The target was an ANTAR domain-containing protein from Streptomyces. Its binding site was a largely hydrophobic helical surface, together with neighbouring loops and a few charged side chains.

Target sequence: MDFAATPDTPPPDPAPAADREVRRLETEVAQLHEAVASHAVVDQAIGVVVALAKTTPADGFQVLREISQHTNVKLRAVAGHLIAWTQGRPLPPDVAQALDAVLRRVTPHPPEADPPGDTE

Starting binder, a 123-residue nanobody: QLQLQESGPGLVKPSETLSLTCTVSGGSVLTVAYAWGWIRQPPGKGLEWIGHILAGIKTRYNPSLENRVTISVDTSKNQFSLKLSSVTAADTAVYYCARELQIEPNIFRIDYRGQGTLVTVSS

This is the structural model for those sequences.
């Protein structure tokens, strides 16, 4: 008998298998909510990169990955730093340096602000 | 090594738009490390901060001027610009472009400044 019950006592908890299934589903729902929140932060940061570099969302994601790999800062943390930067906080120096390196690659700065095509 | 040079008309008529350009040498105007700003000094008065642009997209303006000010970047020429609309004689000043370093959240300090250019608003 998986549990004992009498008229004068509260019934034991539901069968253990049903309780495990409910807890498993609740865990799965919580994990899905966390995954959605994590993607939202990265998606917001992709938008920041798209605006900065005038590029595509696919390239924006690759920029975030490049920064993460170069700095050994987790991707979501890089994204969080970019979001905080839009809100007035400075970037960590290593993240800023990595981002500037990417910006120089995708939007080349002329050697000086002279007219284009002047060869002589 | 870093140099900032203002350019633009020295005389502007009332009600028109004052337009200045700052050419940046020895560094890129597109950077997340510094903001690029404008300040001015009217005759006989102190310096007044006009505003800045950070990374080509994030602007902040002096609230007393914000309705008339636009600051923008041209990365192809490595320049940033000031437009101040509907000018009056009160806008006569020496105008300076500047590089600003962030030292605290939303607090910046000028670490490089141009030579300045006088703009006179007069008929």
């Amino acid at each position: 008998m998986d549990f004992a019950a009498t008229p004068d006592t509260p019934p034991p908890d539901p069968a253990p298998a049903a309780d495990r299934e409910v807890r498993r589903l609740e865990t799965e729902v919580a994990q899905l909510h966390e995954a959605v929140a994590s993607h939202a932060v990265v998606d917001q940061a992709i938008g920041v990169v798209v605006a900065l570099a005038k590029t595509t969302p696919a390239d924006g994601f690759q920029v975030l990955r490049e920064i993460s790999q170069h700095t050994n800062v987790k991707l979501r943390a890089v994204a969080g730093h970019l979001i905080a930067w839009t809100q007035g906080r400075p970037l960590p120096p290593d993240v800023a340096q990595a981002l500037d390196a990417v910006l120089r690659r995708v939007t080349p700065h002329p050697p000086e602000a002279d007219p284009p095509g002047d060869t002589e | 090594q870093l140099q900032l040079q203002e350019s633009g008309p020295g005389l502007v008529k009332p009600s028109e738009t004052l337009s200045l350009t700052c050419t940046v040498s020895g560094g890129s105007v597109l950077t997340v490390a510094y903001a690029w700003g404008w300040i001015r000094q009217p005759p006989g008065k102190g310096l007044e901060w006009i505003g800045h642009i950070l990374a080509g997209i994030k602007t902040r303006y002096n609230p007393s001027l914000e309705n008339r000010v636009t600051i923008s970047v041209d990365t192809s020429k490595n320049q940033f610009s000031l437009k101040l609309s509907s000018v009056t004689a009160a806008d006569t000043a020496v105008y300076y472009c500047a590089r600003e370093l962030q030292i605290e959240p939303n607090i910046f300090r000028i670490d490089y400044r141009g030579q300045g250019t006088l703009v006179t608003v007069s008929s």

All structures and binding effects here were model predictions, and experiments might show something different. Residues are numbered sequentially along each chain, without an antibody numbering scheme.

The starting nanobody used all three of its binding loops. CDR1 lay against the target helix bearing Asp100, CDR2 met the surface around target Leu52 and Trp85, and CDR3 reached the target loop from Gly88 to Pro90. Each round mutated the best design so far, called the template.

## Round 1: Positions 27 and 106

With glycine 27 to tyrosine and asparagine 106 to threonine applied, predicted binding was greatly reduced. In the template, Gly27 of CDR1 only grazed target His109, while Asn106 of CDR3 shared a backbone-to-backbone hydrogen bond with target Gly88. The variant could not be placed reliably on the target. Either mutation might have altered a loop's preferred shape, but their effects could not be separated, and both were discarded.

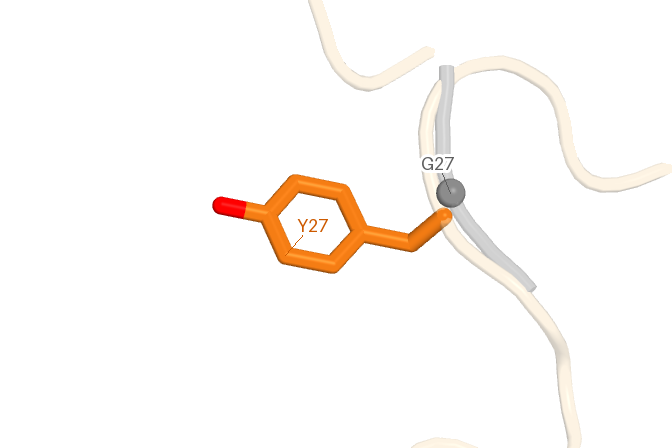
Glycine 27 to tyrosine is overlaid on the template's pose, with the old residue gray and the new orange; target residues, blue in close-ups, are too distant to appear. Throughout, dashed lines are the polar contacts of just the one model drawn; only those that persist from model to model count as bonds in the text.

## Round 2: Position 57

The next mutation was isoleucine 57 to leucine. Relative to the template, computed affinity was sharply lowered. Ile57 of CDR2 had rested against target Ala51 and Leu52, whereas the leucine variant had no dependable binding geometry. Because these isomers are similarly hydrophobic but branch at different carbons, the result suggested a requirement for shape. Isoleucine stayed.

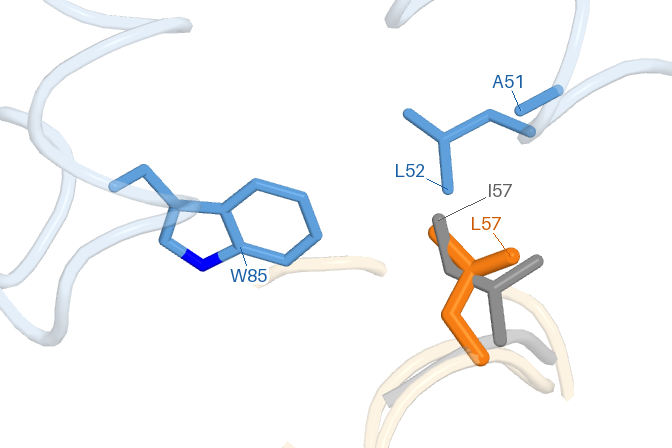
Isoleucine 57 to leucine is shown beside target Ala51, Leu52 and Trp85.

## Round 3: Position 31

Where threonine 31 was changed to glutamine, modelled affinity fell steeply. Thr31 of CDR1 had donated a hydrogen bond to target Asp100, and with glutamine the binder's placement became uncertain. Glutamine can also donate hydrogen bonds, but its longer, more flexible side chain may have suited the spacing poorly. The template was unchanged.

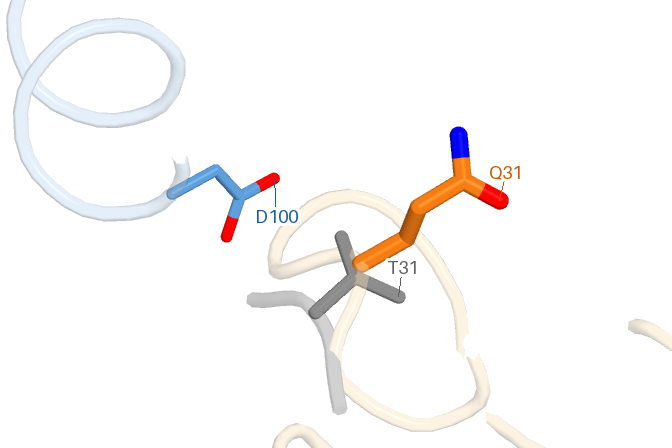
Threonine 31 to glutamine is overlaid on the template's pose near target Asp100.

## Round 4: Positions 27 and 33

When glycine 27 to asparagine and alanine 33 to histidine were introduced, predicted binding declined severely. The original CDR1 residues made only marginal contact, Gly27 with target His109 and Ala33 with target Asp100. No convincing complex emerged for the variant. Crowding by the histidine ring and loss of glycine's backbone freedom were both plausible causes, and neither mutation was kept.

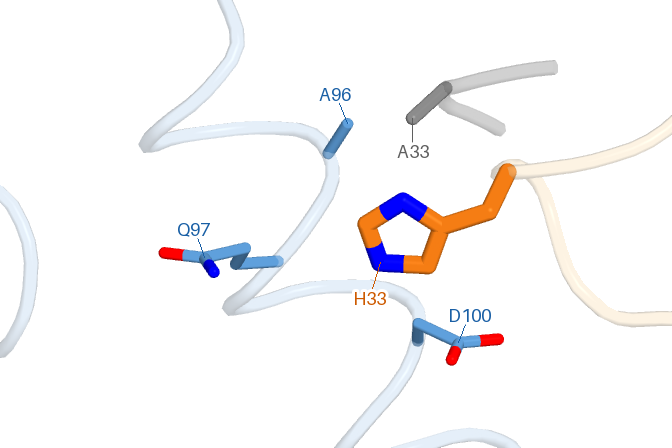
Alanine 33 to histidine is shown with target Ala96, Gln97 and Asp100.

## Round 5: Position 105

The computed binding outcome for proline 105 to glutamate, compared with the template, was a gain. Pro105 of CDR3 had scarcely reached target Gly88, whereas Glu105 lay against target Arg89. A negative side chain beside a positive one probably helped, although removing proline might also have relaxed the loop. This variant became the template.

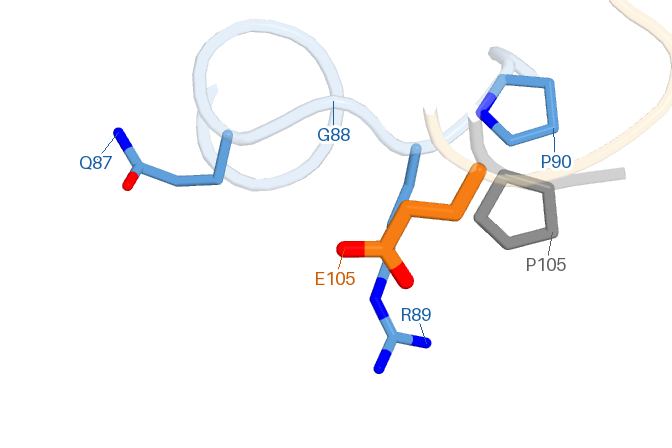
Proline 105 to glutamate is shown against target Gln87, Gly88, Arg89 and Pro90.

## Round 6: Positions 30 and 102

Incorporating leucine 30 to glutamine and glutamine 102 to glutamate greatly reduced expected affinity. Leu30 of CDR1 had leaned on target Thr107. Gln102 of CDR3 had contacted target Pro90 and hydrogen-bonded to the backbone of target Gly88.

The variant lacked a trustworthy pose and was dropped. One mutation made a hydrophobic side chain polar, and the other replaced an amide with a carboxylate, which cannot donate a hydrogen bond. Either could have been responsible.

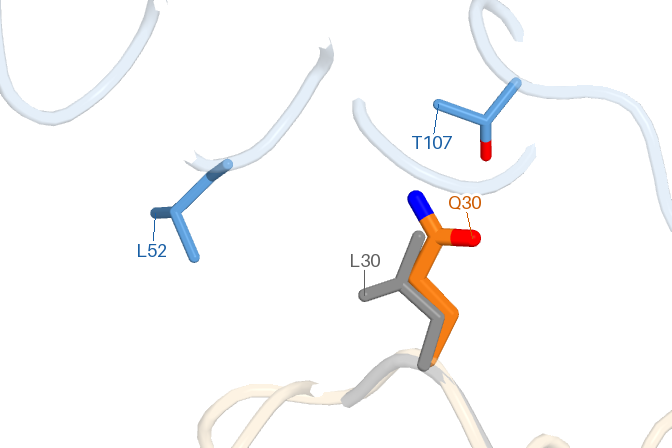
Leucine 30 to glutamine is overlaid on the template's pose near target Leu52 and Thr107.

## Round 7: Position 32

With valine 32 to tryptophan applied, modelled binding was far weaker. Val32 of CDR1 sat in a hydrophobic pocket lined by target Leu52, Trp85, Leu91, Ala96 and Leu99, while its backbone hydrogen-bonded to target Asp100. The tryptophan variant found no well-defined position, probably because the indole ring was too large for a space that suited valine. Valine was retained.

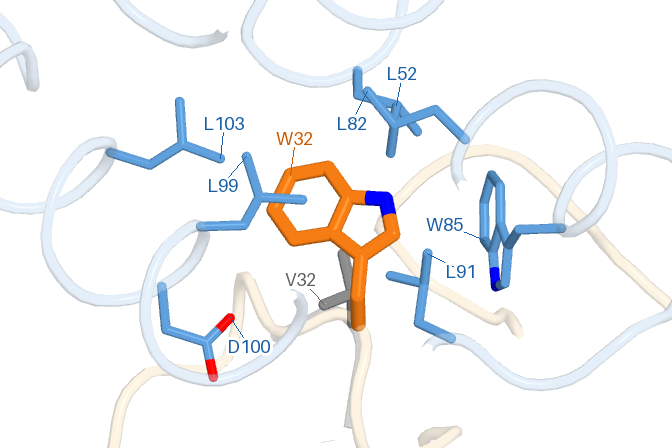
Valine 32 to tryptophan is shown among target residues including Leu52, Trp85, Leu91 and Leu99.

## Round 8: Positions 55 and 58

This round paired alanine 55 to glycine with lysine 58 to leucine, both in CDR2. Relative to the template, predicted affinity was raised. Ala55 had pressed against target Trp85, whereas Gly55 only brushed that residue and target Leu52. Lys58 had hydrogen-bonded to the backbone of target Thr86, and Leu58 instead nestled against target Trp85 and Thr86. Binder Ile57 also picked up contact with target Ala51.

Leucine may have covered the aromatic surface better, and glycine may have let the loop settle, but neither was tested alone. Both entered the template.

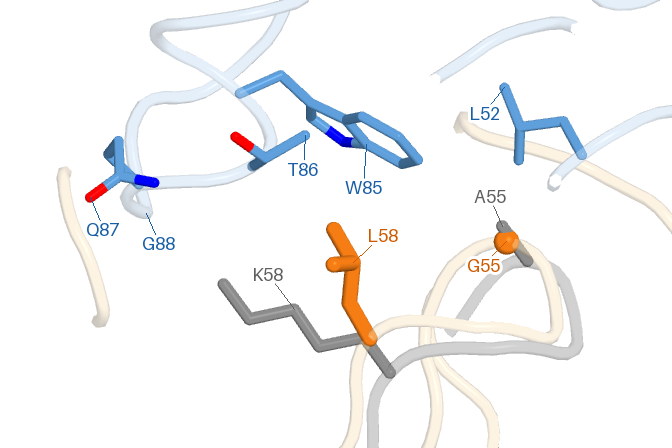
Alanine 55 to glycine and lysine 58 to leucine are shown with target Leu52 and Trp85 through Gly88.

## Round 9: Position 105

Where glutamate 105 was changed to arginine, computed affinity dropped sharply. In the current template, Glu105 both touched target Arg89 and formed a salt bridge with it. Arg105 kept the contact and hydrogen-bonded to the backbone of target Gln87, but brought positive charges close together. Exchanging attraction for repulsion apparently outweighed the new bond, and glutamate stayed.

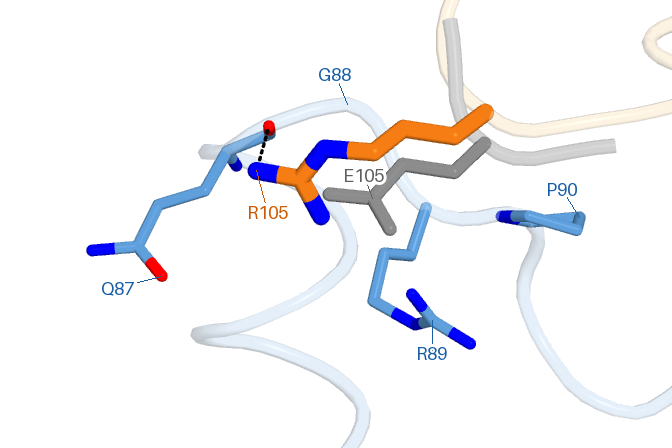
Glutamate 105 to arginine is shown beside target Gln87, Gly88, Arg89 and Pro90.

## Round 10: Position 32

When valine 32 to tyrosine was introduced, expected binding declined greatly. Val32 had still occupied the pocket beside target Trp85, with its backbone bonded to target Asp100, but the variant's arrangement on the target was unresolved. Tyrosine thus behaved like tryptophan, strengthening the inference that this pocket had no room for a large aromatic ring. The mutation was set aside.

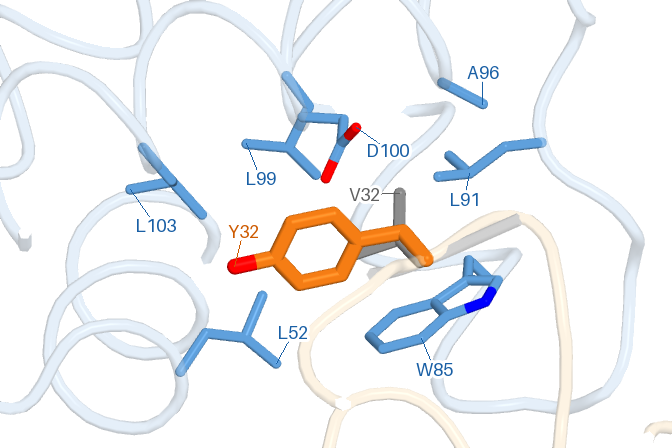
Valine 32 to tyrosine is shown among target residues including Trp85, Leu91, Leu99 and Asp100.

## Round 11: Position 57

The predicted binding outcome for isoleucine 57 to tryptophan was a loss against the template. Trp57 kept isoleucine's contact with target Ala51 but lost that with target Leu52. The salt bridge from binder Glu105 to target Arg89 also disappeared, hinting at a wider shift. As with leucine, hydrophobicity seemed insufficient without isoleucine's shape, and Ile57 remained.

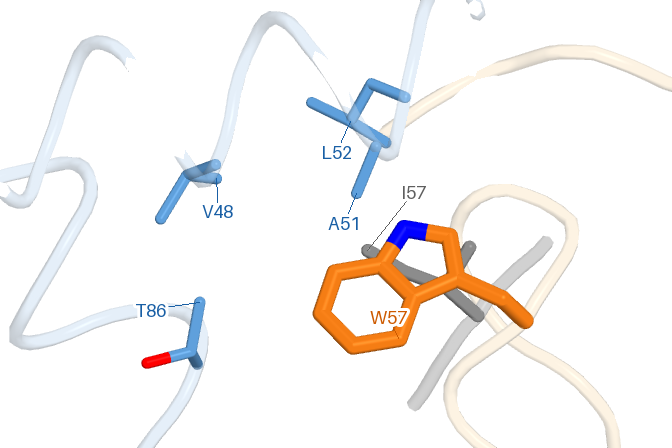
Isoleucine 57 to tryptophan is shown with target Val48, Ala51, Leu52 and Thr86.

## Round 12: Position 31

Incorporating threonine 31 to arginine reduced modelled affinity. A salt bridge replaced the hydrogen bond to target Asp100, and target Trp85 gained a backbone hydrogen bond with binder Val32 and contact with binder Ile57. These seemingly favorable changes did not explain the loss. Taken with the glutamine result, the outcome suggested that long, flexible side chains were costly here. Threonine was kept.

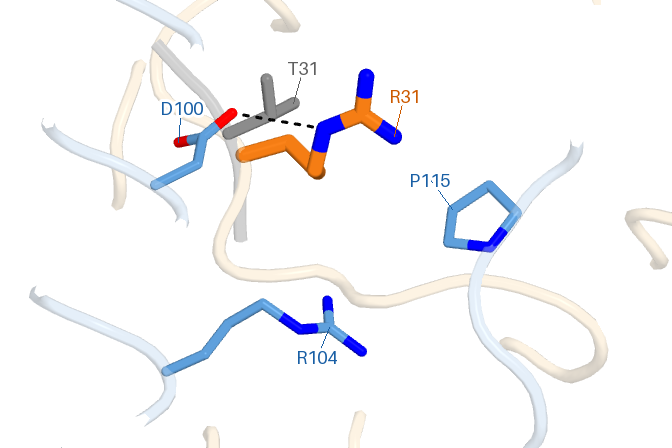
Threonine 31 to arginine is shown with target Asp100, Arg104 and Pro115.

## Round 13: Position 33

With alanine 33 to serine applied, predicted binding was enhanced. Ala33 had only skimmed target Asp100, whereas Ser33 hydrogen-bonded to it, joining binder Thr31 and the Val32 backbone. The hydroxyl probably helped by giving the carboxylate another donor while adding little bulk. Serine was carried into the template.

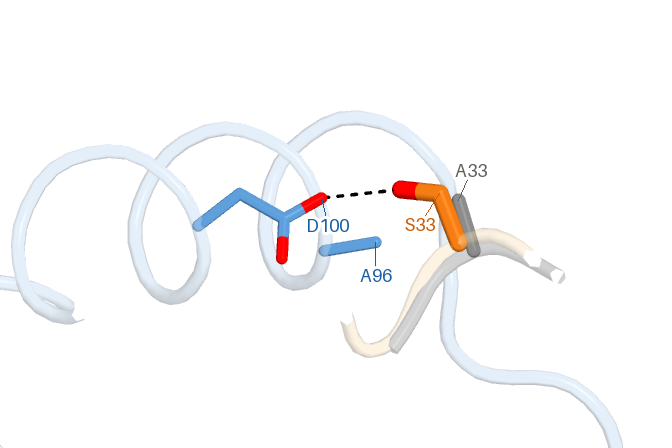
Alanine 33 to serine is shown beside target Ala96 and Asp100.

## Round 14: Position 54

The mutation here was leucine 54 to asparagine. Relative to the template, computed affinity was neither appreciably raised nor lowered. Leu54 of CDR2 lay against target Trp85, and Asn54 preserved that contact while adding a hydrogen bond to it. The bond may merely have repaid the cost of taking a polar amide out of water. The template kept leucine.

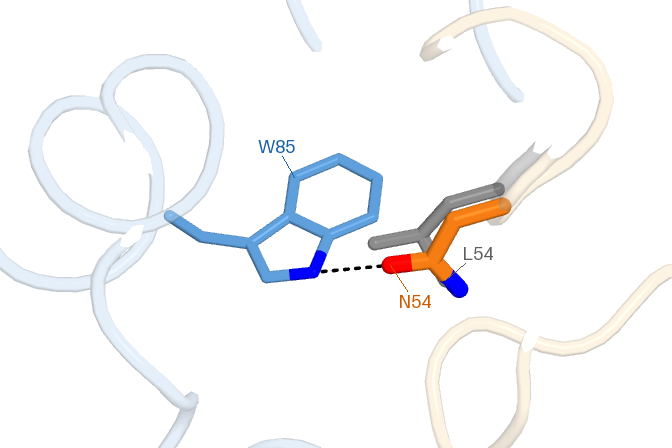
Leucine 54 to asparagine is shown against target Trp85.

## Round 15: Position 105

Where glutamate 105 was changed to aspartate, predicted affinity was essentially preserved. Both side chains rested against target Arg89, and neither formed a salt bridge in these structures. Negative charge near the arginine therefore seemed more important than exact reach. Glutamate remained.

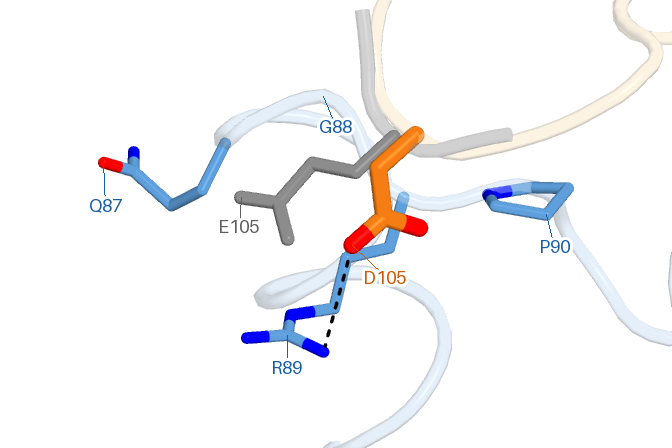
Glutamate 105 to aspartate is shown with target Gln87, Gly88, Arg89 and Pro90.

## What the predictions favored

The best design was the template from round 13. It combined alanine 33 to serine, alanine 55 to glycine, lysine 58 to leucine and proline 105 to glutamate. Its interface was modelled with confidence, and its predicted binding was far better than that of the starting nanobody.

Final sequence: QLQLQESGPGLVKPSETLSLTCTVSGGSVLTVSYAWGWIRQPPGKGLEWIGHILGGILTRYNPSLENRVTISVDTSKNQFSLKLSSVTAADTAVYYCARELQIEENIFRIDYRGQGTLVTVSS

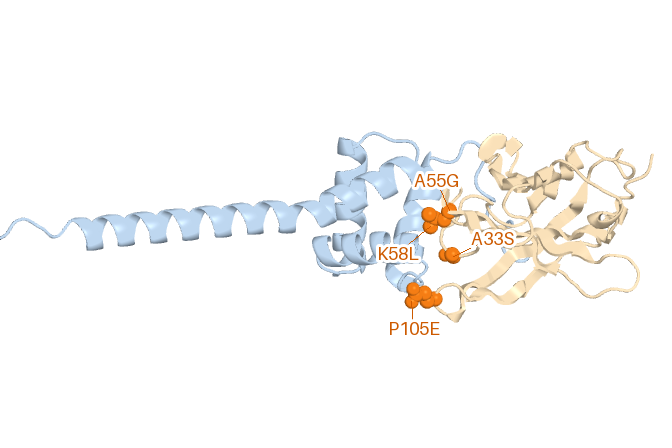
The whole final complex is shown with the target pale blue, the binder pale orange and the side chains that differ from the start as orange spheres.

In CDR1, the predictions favored compact, hydrophobic Val32 in the pocket beside target Trp85, flanked by the short hydroxyl donors Thr31 and Ser33 facing target Asp100. In CDR2, they favored Ile57 against target Ala51 and Leu52, and Leu58 against target Trp85 and Thr86, tested only together with Gly55. Binder position 54 accepted leucine or asparagine. In CDR3, either acidic residue at position 105 suited target Arg89. Binder Leu30 supplied packing against target Leu103 and Thr107, while Gln102 and Asn106 hydrogen-bonded to the target's Gly88 backbone, although these binder residues were never mutated singly.

The predictions disfavored large aromatics at binder position 32, long side chains at 31, leucine or tryptophan at 57, and positive charge at 105. A new hydrogen bond or salt bridge did not by itself ensure a predicted gain, and side chains also appeared to need the size, shape and charge that suited their surroundings.